Designing a minibinder against a HigB family toxin

The target is a HigB family toxin from a type II toxin-antitoxin system of a Euryarchaeota archaeon.

Target sequence: MPFRPTRIVIHPDVDATYRELERQADAKRQPAVAIWKGFQTALKRIKRDGQWGEAIPRIPKTFRSRYGVMNLYCVDLASFHRCFYTIRCREVIFLDLVDHAEYDRLFGRKKR

The binder is a miniprotein of 83 residues.

Starting design: QATITARRRDGGRVVLTADVDPTDDGTLIVRFPNFVLRILPAEDEPPLPAGESGSLSVDVPADADFLDFARRASEAARELRRQ

The two are predicted to dock like this:
């Protein structure tokens, strides 16, 4: 059964990225237009079902250490950009918006 | 990068004061001295009526994590809008 979040919060750590993306999309600059539209689409889906994103079973140390989260979800946006959010007490909290290079650093293979 | 910084301790508690600005799309912008918290409207709640800017205070334990702080700030912002 899908659950509808009671609140959706943009974490302060991603606020500057969120605002810059919006500003560039308003100015019709690619790839921001596509990424911003992807995020708005994701928001519509998450508003209907907070667990709509892909659950990340092995939470990277970055998210565990910095935010203390017990769960993590990922949504593909566009142009190899992704956002991450966590769910707590029926609230969705967006924690990060990353490009392809940052995603690879978070989930890339460790050297032996 | 925003970090909640303790301003003053009263028995191990911190009080942070913020300005709250509603927007045309129902987003609440909560401006603390060191960071901004954006609360987007959820589909299950009707947008709160557009209102005047205001201020709120959040009283949390000095060791509160961000998720607990965000919850308390969201509750305070919603209560402010009902007044």
């Amino acid at each position: 059964m899908p659950f509808r979040p009671t609140r959706i919060v943009i974490h302060p750590d991603v606020d500057a990225t969120y605002r810059e993306l919006e500003r560039q999309a308003d100015a019709k600059r690619q790839p921001a237009v596509a990424i911003w539209k992807g995020f708005q689409t994701a928001l519509k889906r998450i508003k209907r079902d907070g667990q709509w994103g892909e659950a990340i079973p092995r939470i990277p140390k970055t998210f565990r250490s910095r935010y203390g989260v017990m769960n993590l979800y990922c949504v593909d946006l566009a142009s190899f950009h992704r956002c991450f959010y966590t769910i707590r007490c029926r609230e969705v909290i967006f924690l990060d918006l990353v490009d392809h290079a940052e995603y690879d650093r978070l989930f890339g293979r460790k050297k032996r | 990068q925003a970090t909640i910084t303790a301003r003053r301790r009263d028995g191990g508690r911190v009080v942070l004061t913020a300005d709250v600005d509603p927007t045309d799309d129902g987003t609440l912008i909560v401006r603390f001295p060191n960071f901004v918290l954006r609360i987007l409207p959820a589909e299950d709640e009707p947008p709160l009526p557009a209102g005047e800017s205001g201020s709120l205070s959040v009283d949390v334990p000095a060791d509160a994590d961000f998720l607990d702080f965000a919850r308390r700030a969201s509750e305070a912002a919603r209560e402010l809008r009902r007044q």

The site centers on the target's strand from Arg7 to Ile10. Around it lie helical residues such as Pro12, Asp15 and Leu43, and neighboring strands carrying Arg88 and Ile93. All structures and binding changes here are computed predictions, not laboratory measurements. Each mutant is made from and compared with the incumbent, the best design so far, and its mutations are kept only if it takes that place.

1. How does D68M/E75R, in the binder's helix, compare with the start? Prediction: It ranks worse. The binder's Asp68 and Glu75 graze the target's Arg88 and Arg7, respectively, while the mutant cannot be placed reliably. Losing negative charge near these arginines, and adding a positive one, may be the cost.

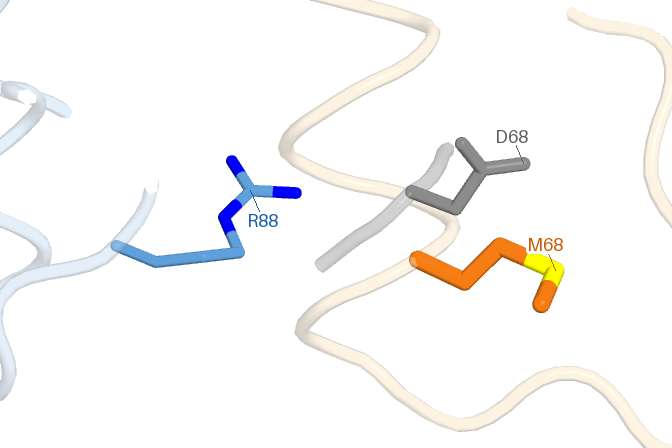
D68M beside the target's Arg88, with the old side chain gray, the new one orange and target residues blue. Here and below, any dashes link polar atoms that lie close in one sampled model; the text goes by what most predictions agree on, which may be fewer bonds.

2. What does L40W/A42L do in the binder's third strand and the following loop? Prediction: The modelled interaction gets much weaker. The binder's Leu40 forms a backbone hydrogen bond with the target's Ile8 and packs against Ile8, Ile10 and Leu43, while its Ala42 rests on the target's Thr6. No dependable pose remains, perhaps because the larger side chains crowd the paired strands.

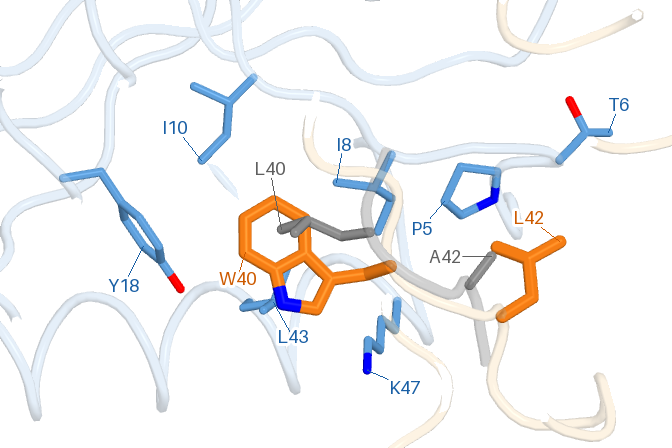
L40W/A42L with the target's Thr6, Ile8, Ile10, Leu43 and Lys47.

3. How does Q1E/L40F fare? Prediction: It is expected to be a weaker binder, and its placement is uncertain. The binder's Gln1 only brushes the target's Asp13, though glutamate could repel it. The likelier cause is a rigid ring fitting poorly where Leu40 meets the target's aliphatic side chains.

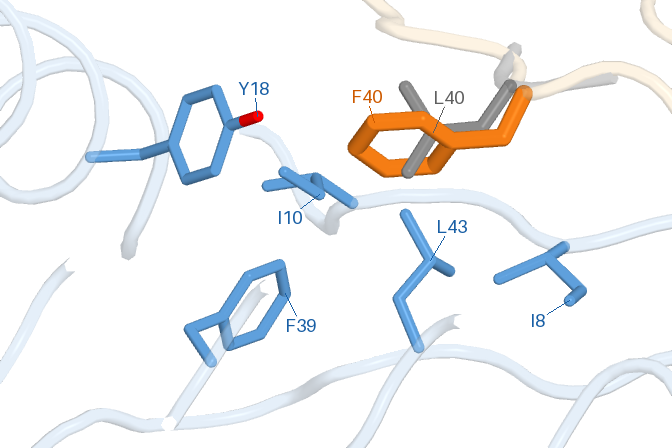
L40F with the target's Ile8, Ile10, Tyr18 and Leu43.

4. What follows from L67A/R72A in the helix? Prediction: The rank is about the same, so the incumbent stays. Binder position 67 keeps its packing on the target's Arg88 but loses Ile93, and position 72 has no lasting contact either way. The binder's Ala70 gains the target's Val9 as its Ala2 leaves Pro12. Neither long side chain seems essential.

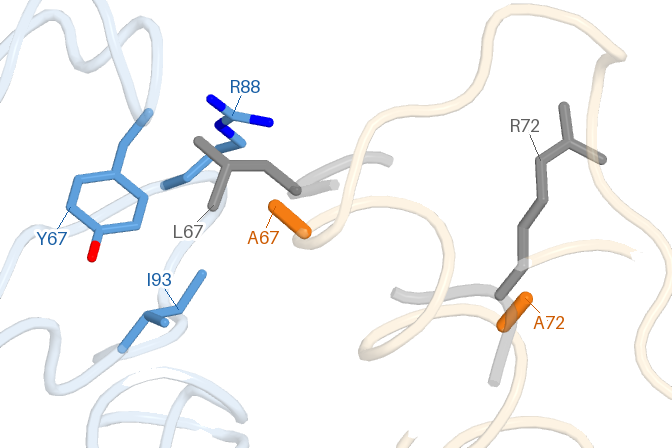
L67A/R72A with the target's Tyr67, Arg88 and Ile93.

5. Where does L40Y/F66G rank? Prediction: It ranks far worse, with no convincing pose. Another aromatic ring replaces the binder's Leu40, and glycine removes the Phe66 side chain that covers the target's His11 and Pro12. Glycine may also loosen the start of the helix, so either mutation could be responsible.

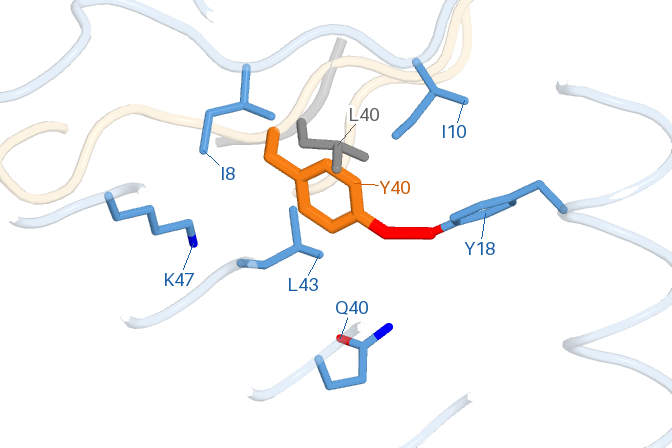
L40Y with the target's Ile8, Ile10, Tyr18, Leu43 and Lys47.

6. What is the effect of L40A/F66M? Prediction: It is predicted to diminish binding sharply, and the complex is not modelled with confidence. Alanine probably leaves a gap over the target's Ile8, Ile10 and Leu43. Methionine stays hydrophobic but lacks the flat face that the binder's Phe66 offers the target's His11 and Pro12.

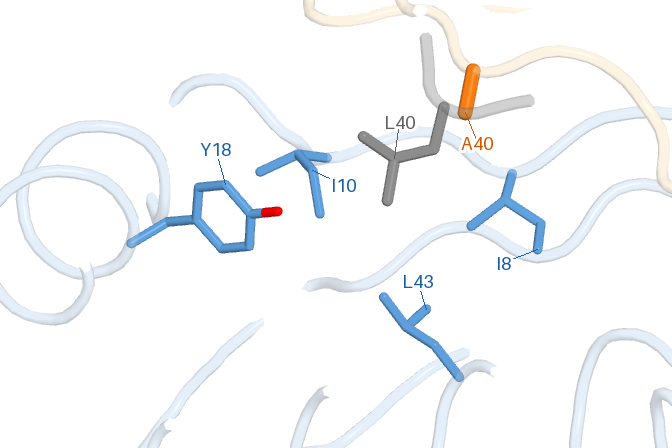
L40A laid onto the earlier design's pose, with the target's Ile8, Ile10, Tyr18 and Leu43.

7. How does R38N/F66N, in the third strand and the helix, perform? Prediction: It is expected to be a much weaker binder. The binder's Arg38 pairs its backbone with the target's Ile10, packs along Tyr18 and forms a salt bridge with Asp15, despite the nearby Arg19. Short, neutral asparagine can replace neither that salt bridge nor the ring of the binder's Phe66, which may be why no reliable pose emerges.

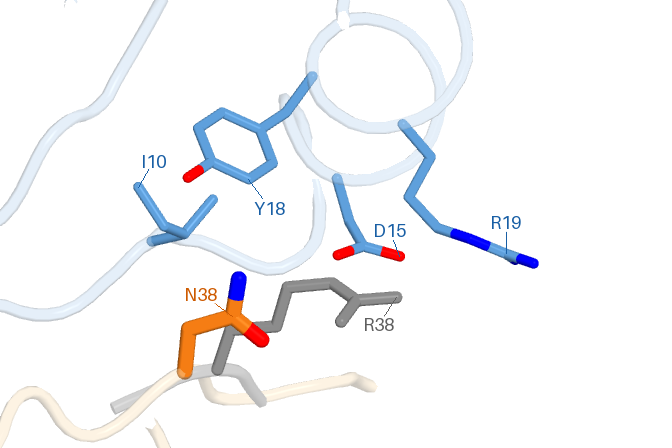
R38N laid onto the earlier design's pose, with the target's Ile10, Asp15, Tyr18 and Arg19.

8. What does V14L/L67P do in the first strand and the helix? Prediction: It ranks better and becomes the incumbent. Binder position 14 has no regular target contact with either residue, while Pro67 keeps leucine's packing on the target's Arg88 and Ile93. The binder's Phe66 now reaches the target's Ile93 and its Ser74 hydrogen-bonds to Arg7, though its Ala2 leaves Pro12. Proline suits a helix's first turn and may steady it, but the two mutations are not tested separately.

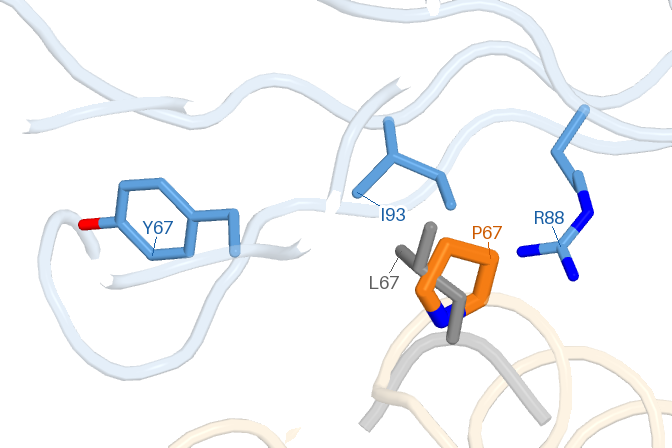
L67P with the target's Tyr67, Arg88 and Ile93.

9. How does T3R/V36T compare? Prediction: Modelled binding is essentially unchanged, and neither mutation is kept. The binder's new Arg3 just reaches the target's Asp13. Its Val36 packs on the target's Asp15, whereas Thr36 only skims Asp15 and Pro12. The side-chain hydrogen bond from the binder's Ser74 moves from the target's Arg7 to Glu91. Both mutated positions appear peripheral.

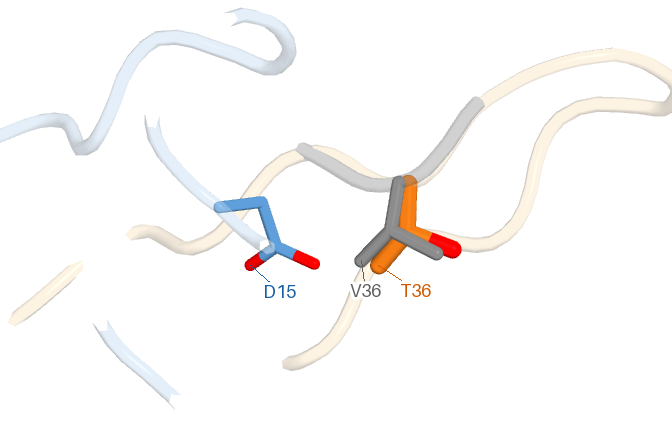
V36T beside the target's Asp15.

10. What comes of D65L/R71V, just before and within the helix? Prediction: The modelled interaction gets stronger, and this mutant is the new incumbent. Binder position 65 trades a salt bridge with the target's Arg88 for packing on Arg66 and Tyr67. Position 71 moves from the target's Glu91 to Arg88 and Cys89, and the binder's Ile39 gains Val9. Added hydrophobic contact and less positive charge near the target's Arg88 plausibly outweigh the lost salt bridge.

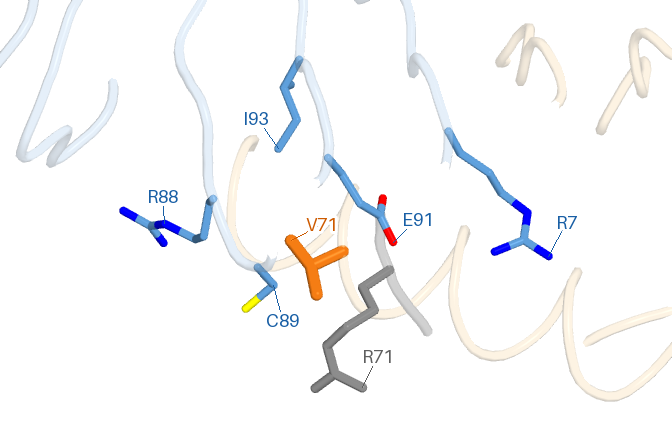
R71V with the target's Arg88, Cys89, Glu91 and Ile93.

11. How does E45P/F66L fare? Prediction: It ranks far worse. Proline removes the salt bridge from the binder's Glu45 to the target's Arg7, and the backbone hydrogen bond between the binder's Ala42 and the target's Thr6 also goes. Leu66 still touches the target's His11 and Pro12 but, unlike phenylalanine, misses Tyr67 and Ile93. Both losses may contribute.

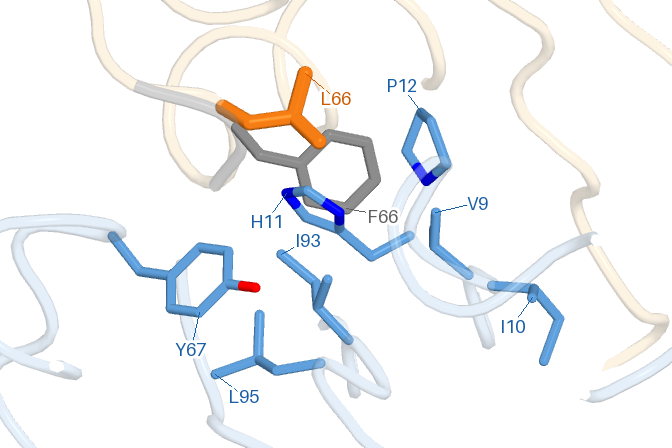
F66L with the target's His11, Pro12, Tyr67 and Ile93.

12. What does V36L/A70Y change? Prediction: It is predicted to diminish binding greatly. Binder position 36 remains marginal. The binder's Ala70 sits on the target's Val9 and Ile93, whereas Tyr70 reaches to His11 and Pro12, hydrogen-bonding with the histidine. The binder's Ala42 also loses its backbone bond to the target's Thr6. Tyrosine may be too large for the space alanine fills, despite its new contacts.

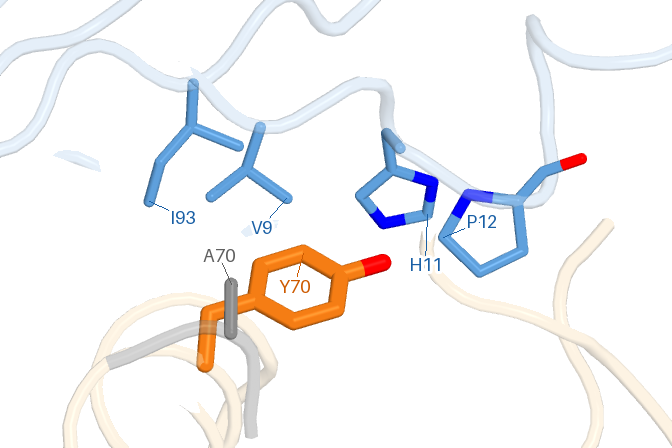
A70Y with the target's Val9, His11, Pro12 and Ile93.

13. Where does R38M/E43D stand? Prediction: The modelled interaction gets far weaker. The binder's strand slips by two residues, so its Met38 pairs with the target's Ile8 and its Val36 with Ile10, and the salt bridge to Asp15 disappears. The binder's Glu43 forms salt bridges with the target's Arg4 and Arg48, but the shorter Asp43 only grazes Arg4. These charge pairs may help hold the strand in register.

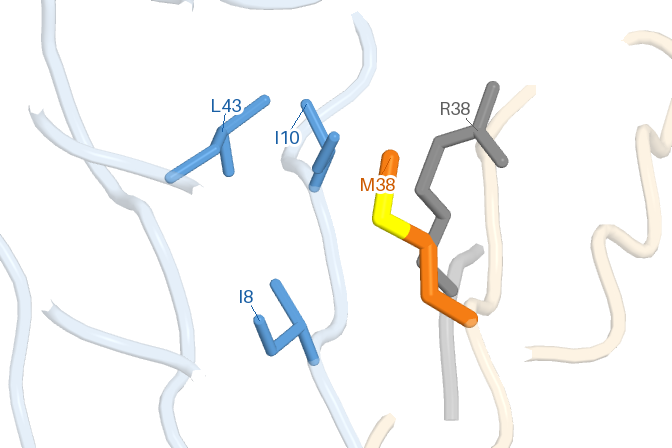
R38M with the target's Ile8, Ile10 and Leu43, the old binder laid onto the new pose.

14. What is the result of L37I/S74D? Prediction: It is expected to be a far weaker binder. The binder's Leu37 packs on the target's Val9 and Pro12, but Ile37 keeps only Pro12. Its Ser74 hydrogen-bonds to the target's Glu91, whereas Asp74 finds no steady partner, and the pose shifts. Repulsion between the two acids is one plausible cause.

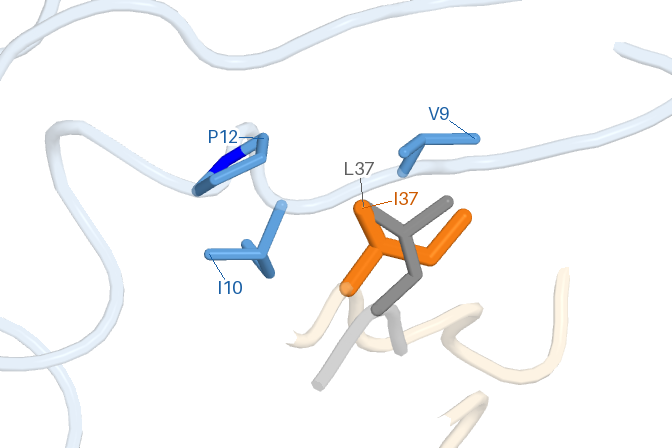
L37I with the target's Val9, Ile10 and Pro12.

15. How does E43A/S74Q perform? Prediction: It ranks much worse and yields no trustworthy pose. Alanine cannot make the salt bridges from the binder's Glu43 to the target's Arg4 and Arg48. Glutamine can form hydrogen bonds, but may be too long for the place the binder's Ser74 occupies beside the target's Glu91.

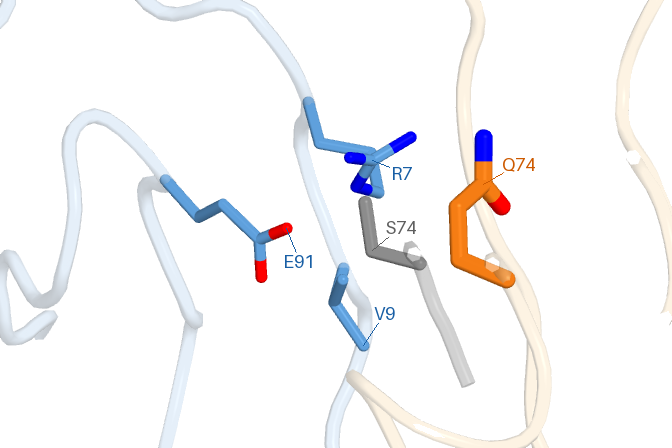
S74Q with the target's Arg7, Val9 and Glu91.

16. What does L40I/A42G do? Prediction: It is predicted to boost binding and takes over as incumbent. The binder's Ile40 keeps the backbone bond to the target's Ile8 and the packing on Ile10 and Leu43, while releasing Lys47. Gly42 gives up packing on the target's Thr6 but keeps the backbone bond. The binder's Asp44 gains a salt bridge with the target's Arg4, and its Ser74 a hydrogen bond to Arg7. Isoleucine is leucine's size and favors strands, while glycine may let the acidic loop settle, so either could help.

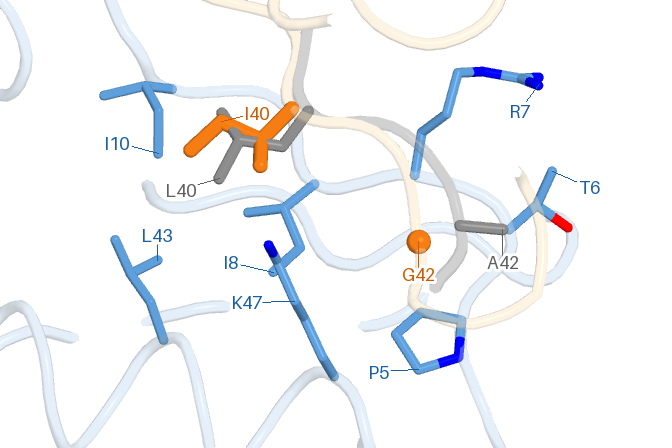
L40I/A42G with the target's Thr6, Ile8, Ile10, Leu43 and Lys47.

17. What follows from Q1M/R78E? Prediction: The mutant ranks far worse. The binder's Gln1 only brushes the target's His11, and its Arg78 lies near the like-charged Arg7. Neither replacement holds a target contact. The pose shifts, bringing the binder's Asp63 to the target's Arg88 and parting its Ile39 from Val9. The contacts do not explain why removing an apparent repulsion goes so poorly.

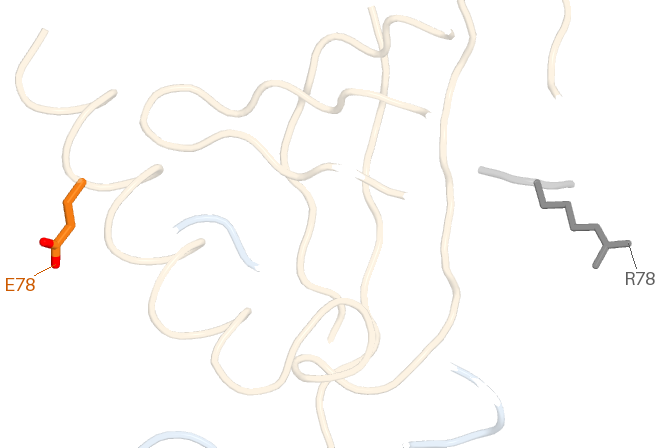
R78E with the old binder laid onto the new pose, and no target residue close enough to be drawn.

18. How does I4L/V36T compare? Prediction: The modelled interaction holds roughly level, and the incumbent stays. Binder position 4 has no persistent target contact before or after. Val36 lightly touches the target's Pro12 and Asp15, and Thr36 only Pro12, again suggesting that this swap matters little.

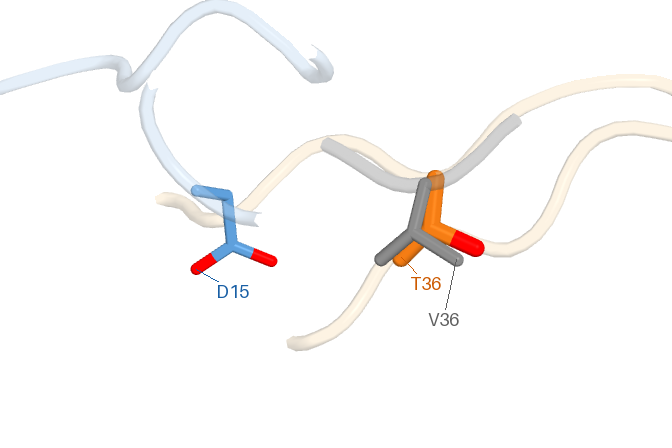
V36T next to the target's Asp15.

The best design overall is mutant 16, which carries V14L/L40I/A42G/D65L/L67P/R71V. It ranks far better than the start, and its interface is predicted with confidence.

Final design: QATITARRRDGGRLVLTADVDPTDDGTLIVRFPNFVLRIIPGEDEPPLPAGESGSLSVDVPADALFPDFAVRASEAARELRRQ

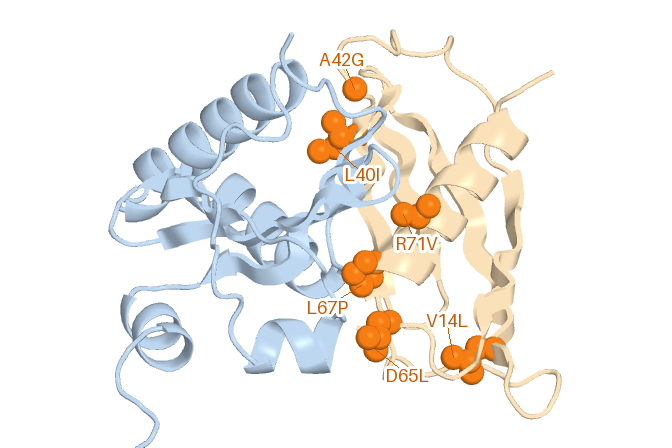
The whole final complex, with the target pale blue, the binder pale orange and side chains that differ from the start as orange spheres.

What does this target want from a binder? Because the mutations come in pairs, individual preferences are inferences. The predictions favor a strand and adjoining loop whose positions 38, 40 and 42 make backbone hydrogen bonds to the target's Ile10, Ile8 and Thr6. They favor arginine at binder position 38 to reach the target's Asp15, isoleucine or leucine at 40 to cover Ile10 and Leu43, and glycine or alanine at 42. The binder's acidic Glu43, Asp44 and Glu45 then meet the target's Arg4, Arg48 and Arg7.

In and just before the binder's helix, the predictions favor phenylalanine at 66, spanning the target's His11, Pro12, Tyr67 and Ile93, with nonpolar Leu65, Pro67 and Val71 nearby. They also favor small residues at binder positions 70 and 74: alanine over the target's Val9 and Ile93, and serine between Arg7 and Glu91.

The predictions disfavor aromatic rings or alanine at binder position 40, bulk at 42 or 70, and the tested replacements of Arg38, Glu43, Phe66 and Ser74. They also give no support to reversing the charge of the binder's Arg78 merely because it sits near a target arginine.